A nanobody against ZapA, one mutation at a time

The surface this nanobody covers on ZapA, a cell division protein from Acetobacteraceae, is the end of a helix and the glycine- and proline-containing loop that follows it. Close by lies a short turn flanked by strands.

The target sequence: MAQIMLRINGYAYTIGCRDGEERHLELMGAEVNRYVERIRASAGPSGEARMLVMASLIMADEMAELRAKLGSITADGKPDDRLDNQLNRMADRAEEIADSLERPAHLREQDA

The starting nanobody: EVQLVESGGGQVETGGSLRLSCQASGSTSKINQMAWFRQRPGKEREFVATINWDDGSTTYGSSVKGRFTISRDNAKSTVYLQMNSLKPEDTAVYYCYALTEGGESWGQGTQVTVSS

Backbone model:
């Protein structure tokens, strides 16, 4: 039995875990922080409990969307046309995000 | 616990500028974020700008981005809001906000009035 400390929204949480799960939980804590940062960017900062509730609701909404998309996969695990089209759109969006991240560093058109 | 005092509000013409200040006192070593919110007449309180106390990173509401600048002086536990190119729709009570380990604190607000 091991313990790790996660920092979410500036608050520290000590969480018990099985030996070997520490790195995975750290990654999951970082993912939760990404939702917190999205909320802070749009609605500003808020208290500990309110921020966690909002982050949890966004995560739950995304999970519901993913479960709906996975429900369109056939019984033998092959994606149907709707899921395949959605995966292509997600791939296109990932390329757009990567391009936007590379463009600021790549273009160097900014201030200096 | 943190107490917040705003200053710098007032009346200004469209296109003008104002600088708001907010000084925190009390347990200021526990501050995580400081921010400005505002409440326009007949509207709910809305996010204006925030600054992370540790790394100084800033985030702005879409209606003020490019016109307002939040900054800080950690030694004085003070946050500033430089408001440029003011518009009548910026007329509001502006509230200082602090997020600490112990919770949230709000100032009493300062009125900003932008005349046509």
């Amino acid at each position: 039995m091991a313990q790790i400390m996660l920092r979410i929204n500036g608050y520290a949480y000590t969480i018990g875990c099985r030996d070997g799960e520490e790195r995975h939980l750290e990654l999951m804590g970082a993912e939760v922080n990404r939702y917190v940062e999205r909320i802070r960017a749009s609605a500003g900062p808020s208290g500990e409990a309110r921020m966690l509730v909002m982050a949890s609701l966004i995560m739950a909404d995304e999970m519901a969307e993913l479960r709906a998309k996975l429900g369109s996969i056939t019984a033998d695990g092959k994606p149907d046309d709707r899921l395949d089209n959605q995966l292509n759109r997600m791939a296109d969006r990932a390329e757009e995000i990567a391009d936007s991240l590379e463009r600021p560093a790549h273009l160097r058109e900014q201030d200096a | 616990e943190v107490q917040l005092v705003e200053s710098g509000g007032g009346q200004v013409e469209t296109g003008g500028s104002l600088r708001l200040s907010c000084q925190a006192s009390g347990s200021t070593s526990k501050i995580n974020q400081m921010a400005w919110f505002r409440q326009r007449p007949g509207k709910e309180r809305e996010f204006v700008a925030t600054i992370n106390w540790d790394d100084g990173s800033t985030t702005y509401g879409s209606s003020v981005k490019g016109r307002f600048t939040i900054s800080r002086d950690n030694a004085k536990s003070t946050v500033y809001l430089q408001m440029n190119s003011l518009k009548p729709e910026d007329t509001a009570v502006y509230y200082c906000y602090a997020l600490t380990e112990g919770g949230e604190s709000w100032g009493q607000g300062t009125q900003v009035t932008v005349s046509s």

Nanobody positions are numbered sequentially along the chain, not by an antibody scheme. At the start, the binder's Q33, A35, F37, F47, T50 and Y97 surround the target's P45. Binder T59 touches target A41, binder L99 rests on target S46, and binder E104 hydrogen bonds to the backbone of target G47.

Every structure and every change in binding described here is a prediction, with nothing measured. Each design mutates the binder and is compared with the template, the best design so far.

1. T50→V ranks higher and becomes the template. This CDR2 position lies against the target's R40 and P45 both before and after. Valine is shaped like threonine but has a methyl in place of the hydroxyl, which probably suits the nonpolar proline ring and the arginine's hydrocarbon stem. The binder's Q33 also gains a hydrogen bond to target N9.

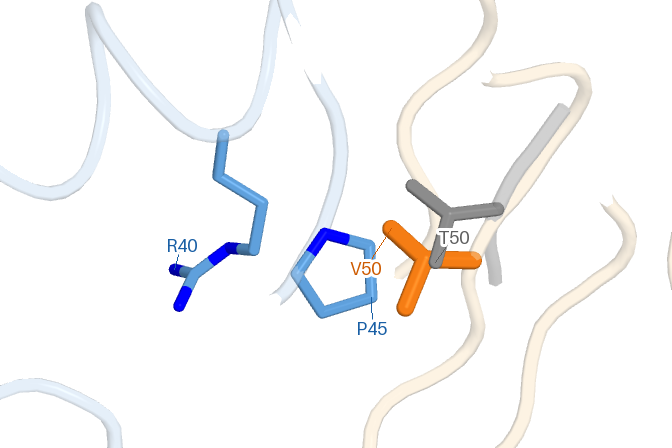
T50→V beside R40 and P45, with the old side chain in gray, the new one in orange and target residues in blue. The close-ups each come from a single predicted structure, whose polar contacts are dashed; the description keeps to bonds found in a majority of the models.

2. E104→K is far less likely to bind, by the model. The CDR3 glutamate touches the target's S46 and G47 and hydrogen bonds to the G47 backbone. With lysine, the complex cannot be modelled with confidence. A carboxylate can accept a hydrogen bond from a backbone NH and lysine cannot, which may explain the loss.

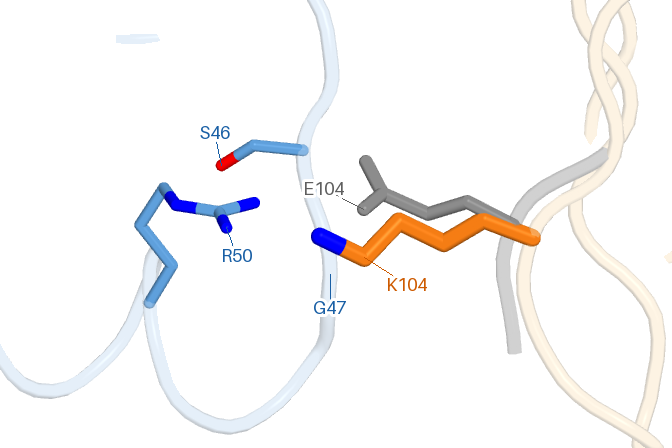
E104→K laid onto the template's pose, near target S46, G47 and R50.

3. L99→F ranks much lower. In the template, this CDR3 leucine now leans on the target's Y11. Phenylalanine might seem a natural partner for a tyrosine, but no reliable arrangement emerges. Perhaps a rigid ring does not fit between the target's strand and loop.

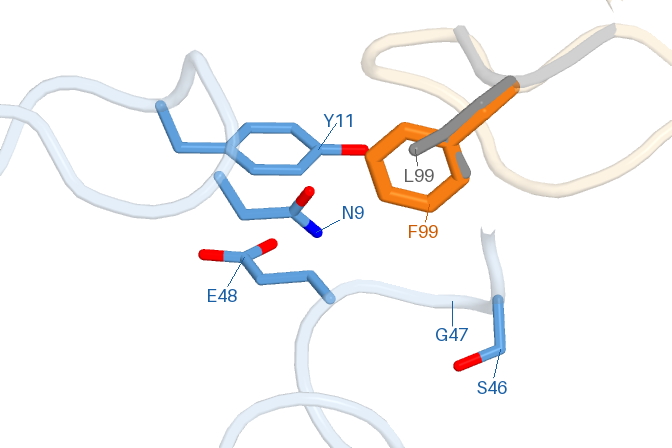
L99→F laid onto the template's pose, among target N9, Y11, S46, G47 and E48.

4. With Y97→D, the design falls far below the template. The CDR3 tyrosine is part of the wall around the target's P45, and the variant has no dependable binding pose. Aspartate likely costs twice, removing a broad packing surface and placing a charge beside a nonpolar ring.

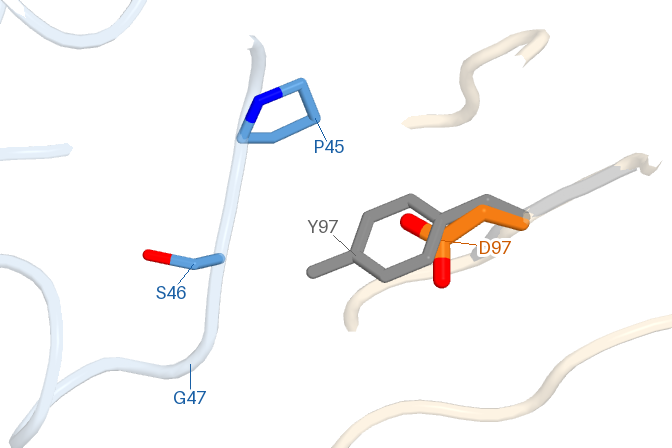
Y97→D laid onto the template's pose, near target P45, S46 and G47.

5. L99→Y is much less likely to bind, by the model. As with phenylalanine, giving up the leucine that touches target Y11 leaves the binder's placement uncertain. The added hydroxyl offers no rescue, suggesting that the ring itself is the difficulty.

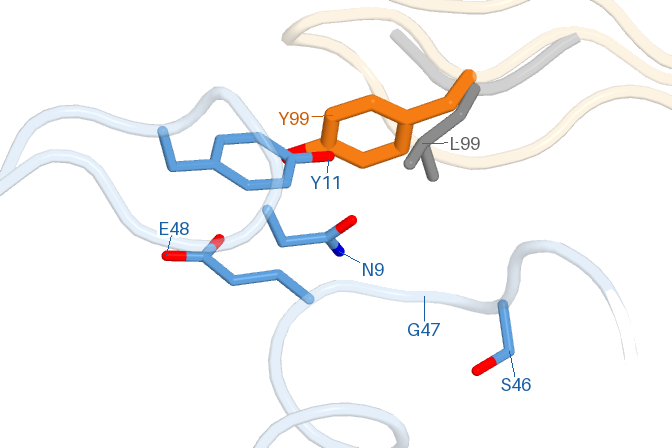
L99→Y laid onto the template's pose, among target N9, Y11, S46, G47 and E48.

6. L99→M ranks lower. Methionine keeps the contact with target Y11 and also reaches N9, but the binder shifts and its V50 loses touch with target R40. A flexible chain seems easier to accommodate than a ring, though a local gain comes with a loss elsewhere.

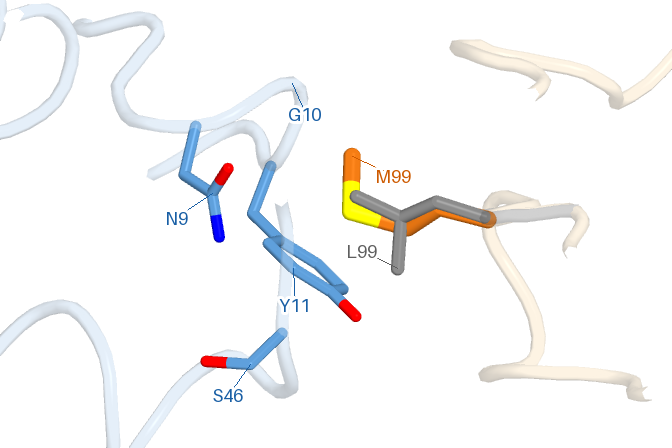
L99→M near target N9, G10, Y11 and S46, with the old binder laid onto the new pose.

7. Q33→E lowers the predicted chance of binding. This CDR1 residue trades its hydrogen bond to target N9 for a salt bridge with R40. Meanwhile, the binder's N32 loses both its packing and its backbone hydrogen bond with target G10, and V50 comes away from R40. The new charge pair apparently does not repay those losses.

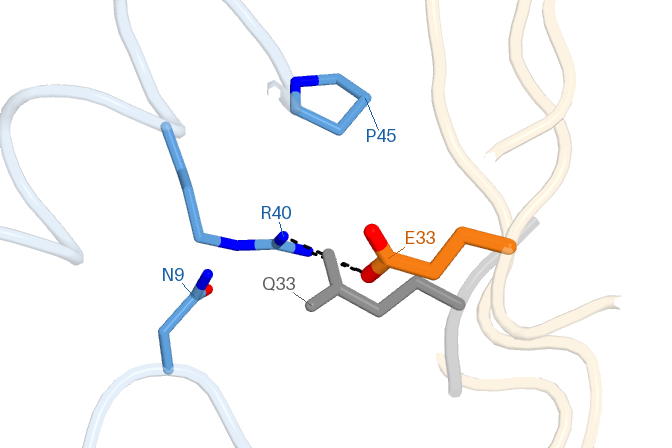
Q33→E with target N9, R40 and P45.

8. N32→F ranks higher and is carried forward alongside V50. Asparagine touches target G10 and hydrogen bonds to its backbone, whereas phenylalanine gives up that bond and lies against both G10 and Y11. Glycine leaves room for a ring to approach, and tyrosine offers an aromatic partner, which plausibly explains the gain. Binder Q33 also settles against target R40. The design improves even though binder K30 nears the similarly positive target R7 and E104 loses contact with target S46.

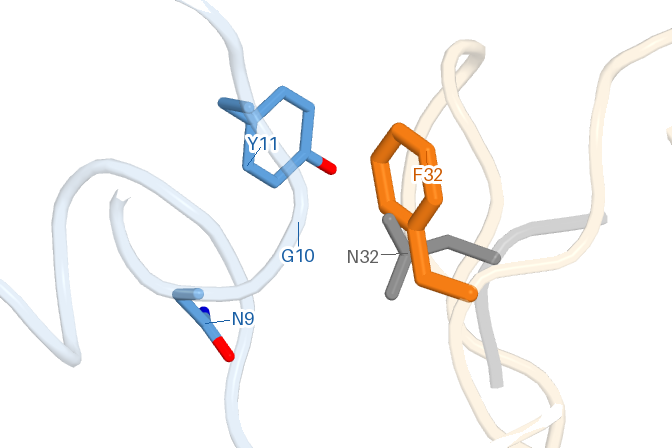
N32→F beside target N9, G10 and Y11.

9. E104→H drops the ranking sharply. The template's glutamate still touches target G47 and bonds to its backbone, while the histidine variant yields no trustworthy pose. Histidine can form hydrogen bonds, but probably lacks the reach and negative charge that suit this spot.

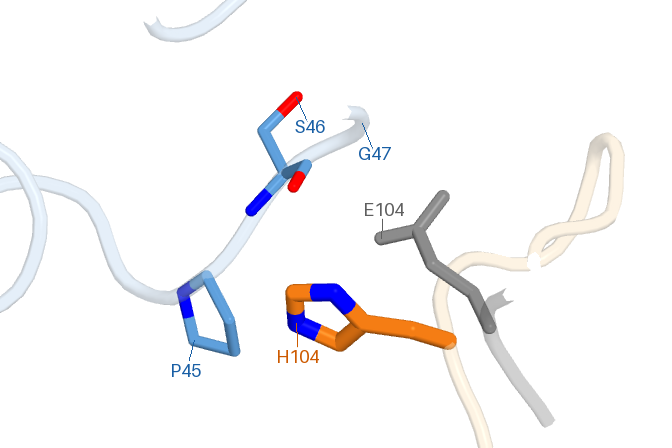
E104→H near target P45, S46 and G47.

10. T100→I is far less likely to bind, by the model. This CDR3 threonine hydrogen bonds to target Y11 through its own backbone, which isoleucine could in principle do too. Yet the model cannot place the variant confidently. The contacts do not explain why, although threonine may help shape the binder's loop.

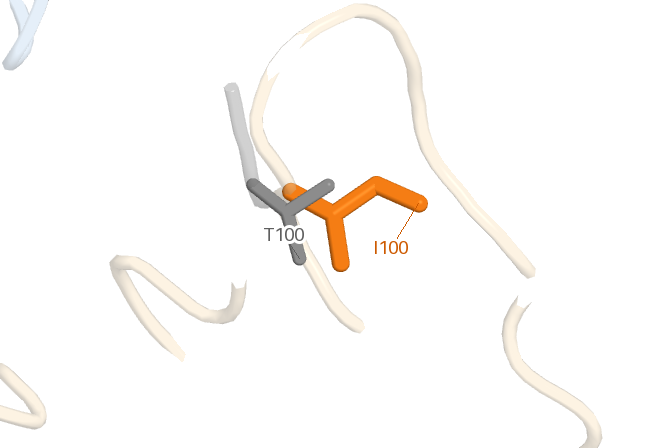
T100→I, with no target residue close enough to be drawn.

11. L99→I ranks much lower, despite only rearranging the side chain's atoms. Isoleucine keeps target Y11 and adds P45 and S46, and binder Y97 gains a hydrogen bond to the target's G47 backbone. However, E104 loses its own bond to that backbone, and Q33 loses one to target R40. Branching close to the main chain may disturb how CDR3 sits.

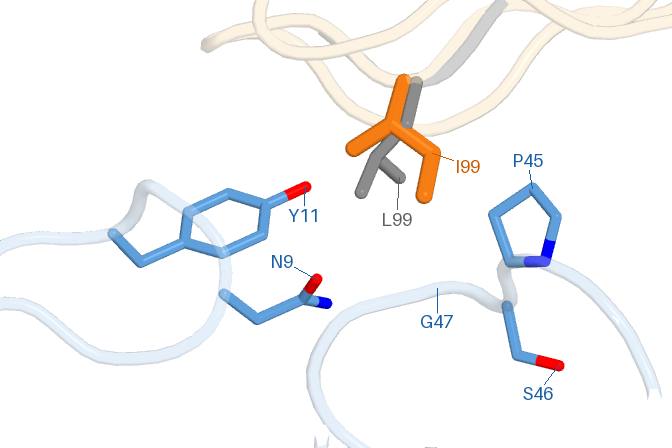
L99→I among target N9, Y11, P45, S46 and G47.

12. T59→S is more likely to bind, by the model, and joins V50 and F32 in the template. Both residues touch A41 in the target's helix. With the methyl gone, binder F47 reaches target S42 and binder N52 hydrogen bonds to target R40. The smaller CDR2 side chain may let the helix nestle closer.

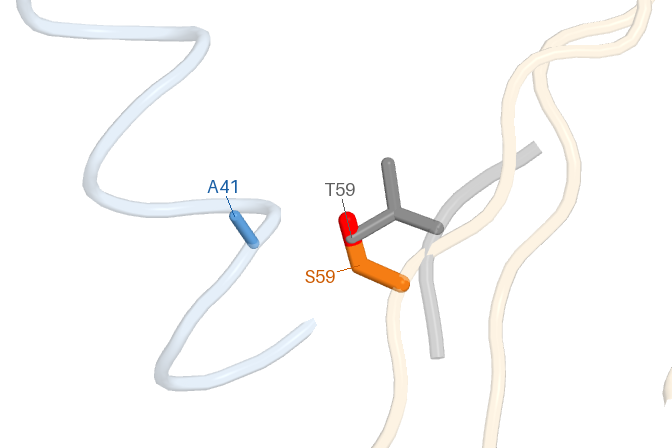
T59→S beside target A41.

13. Q33→M ranks lower. Glutamine rests against target R40, and methionine keeps that contact while adding P45. Binder E104 also regains target S46. These additions do not account for the decline, though both replacements at 33 suggest a preference for a neutral, polar amide.

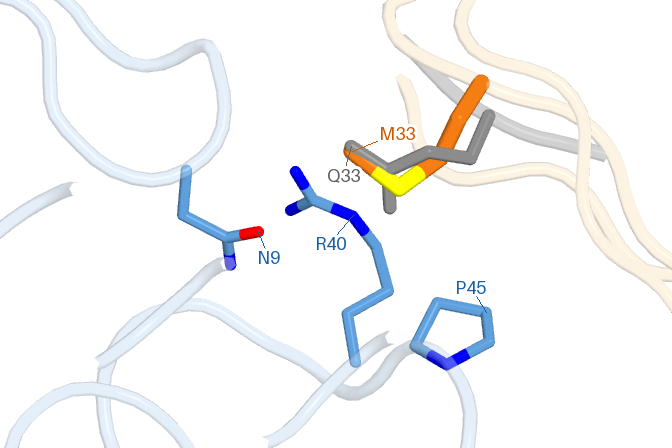
Q33→M with target N9, R40 and P45.

14. E104→Y makes predicted binding far less likely. Once again, removing the glutamate that bonds to the target's G47 backbone leaves no convincing complex. Lysine, histidine and tyrosine differ widely, so their shared outcome points to the missing carboxylate.

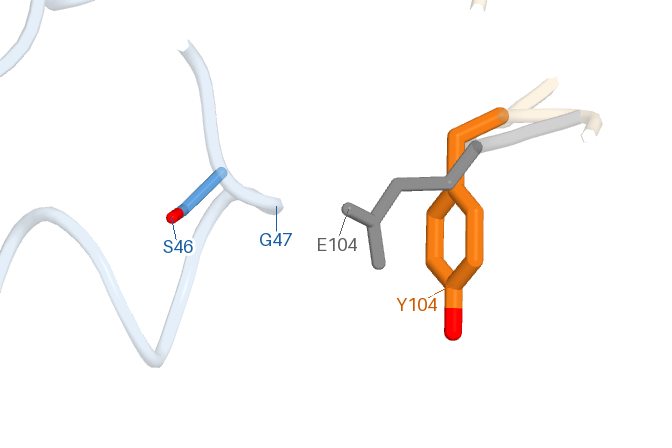
E104→Y laid onto the template's pose, near target S46 and G47.

15. L99→E ranks below the template. Leucine by now only grazes the target's N9, Y11, S46 and G47. Glutamate packs against Y11 and G47 and hydrogen bonds to Y11 and the backbones of G47 and E48. Binder Q33 and Y97 gain bonds to target N9 and G47 respectively, and K30 moves away from target R7. But E104 loses its G47 bond, so the two acids may be competing for one loop.

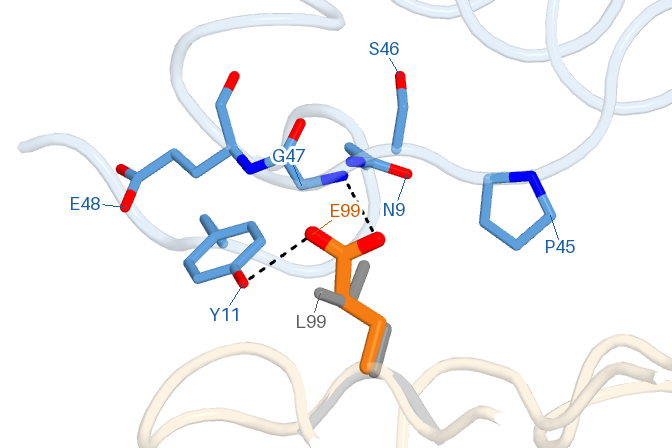
L99→E among target N9, Y11, P45, S46, G47 and E48.

16. F32→N, which restores the original residue, ranks much lower. The ring's packing on target G10 and Y11 gives way to a faint touch on G10, and binder N52 loses its bond to target R40. Binder E104 regains target S46 and K30 leaves target R7, but neither appears to compensate. This supports the value of phenylalanine here.

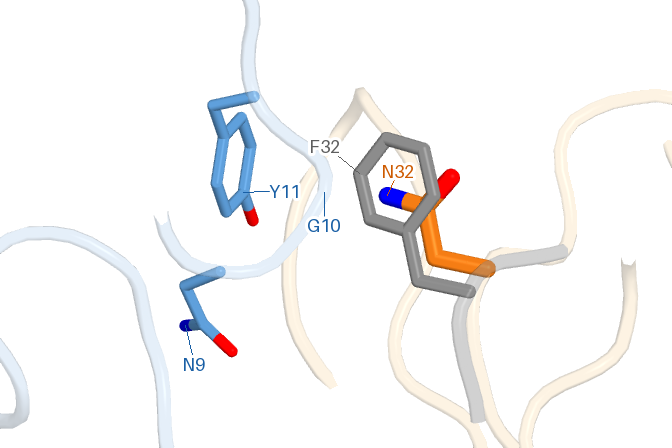
F32→N beside target N9, G10 and Y11.

17. N52→L ranks about level with the template, which stays unchanged. The CDR2 asparagine's hydrogen bond to target R40 is replaced by leucine packing against the same residue, and binder Q33 gains a bond to target N9. Arginine has a polar tip and a nonpolar stem, so either approach may serve.

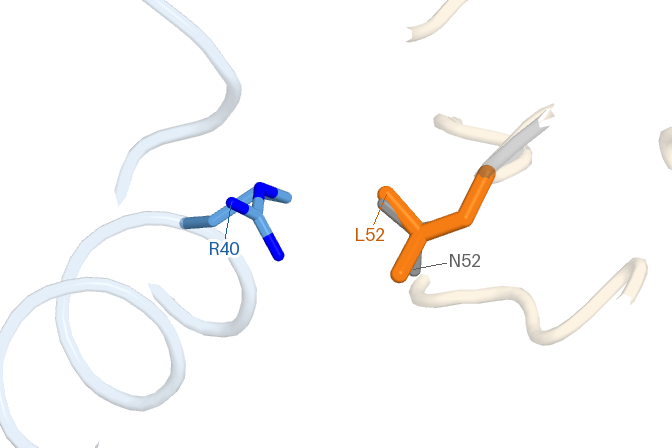
N52→L beside target R40, with the old binder laid onto the new pose.

The best design is number 12, carrying N32→F + T50→V + T59→S. It ranks far above the starting nanobody, although its predicted interface is only moderately confident.

Its sequence: EVQLVESGGGQVETGGSLRLSCQASGSTSKIFQMAWFRQRPGKEREFVAVINWDDGSTSYGSSVKGRFTISRDNAKSTVYLQMNSLKPEDTAVYYCYALTEGGESWGQGTQVTVSS

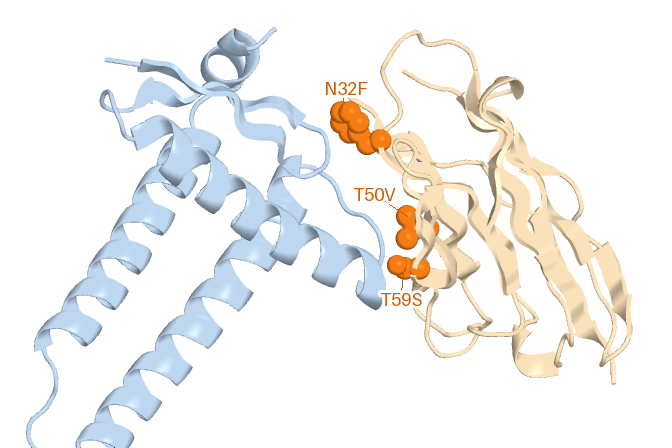
The final complex, with the target in pale blue, the binder in pale orange and the mutated side chains as orange spheres.

The predictions favor a largely nonpolar cradle for the target's P45, built from the binder's A35, F37, F47, V50 and Y97. On one side, they favor an aromatic ring at binder position 32 against target G10 and Y11, with threonine kept at 100. On the helix side, they favor a small serine at 59 against target A41 and a neutral glutamine at 33 beside R40, while 52 accepts either asparagine or leucine. The target's G47 backbone appears to need glutamate at binder position 104.

They disfavor replacing that glutamate, putting aspartate at 97, or exchanging leucine 99, especially for a ring or isoleucine. On this surface, an added contact or salt bridge often comes with a lower ranking, so each mutation is best judged together with what its neighbors lose.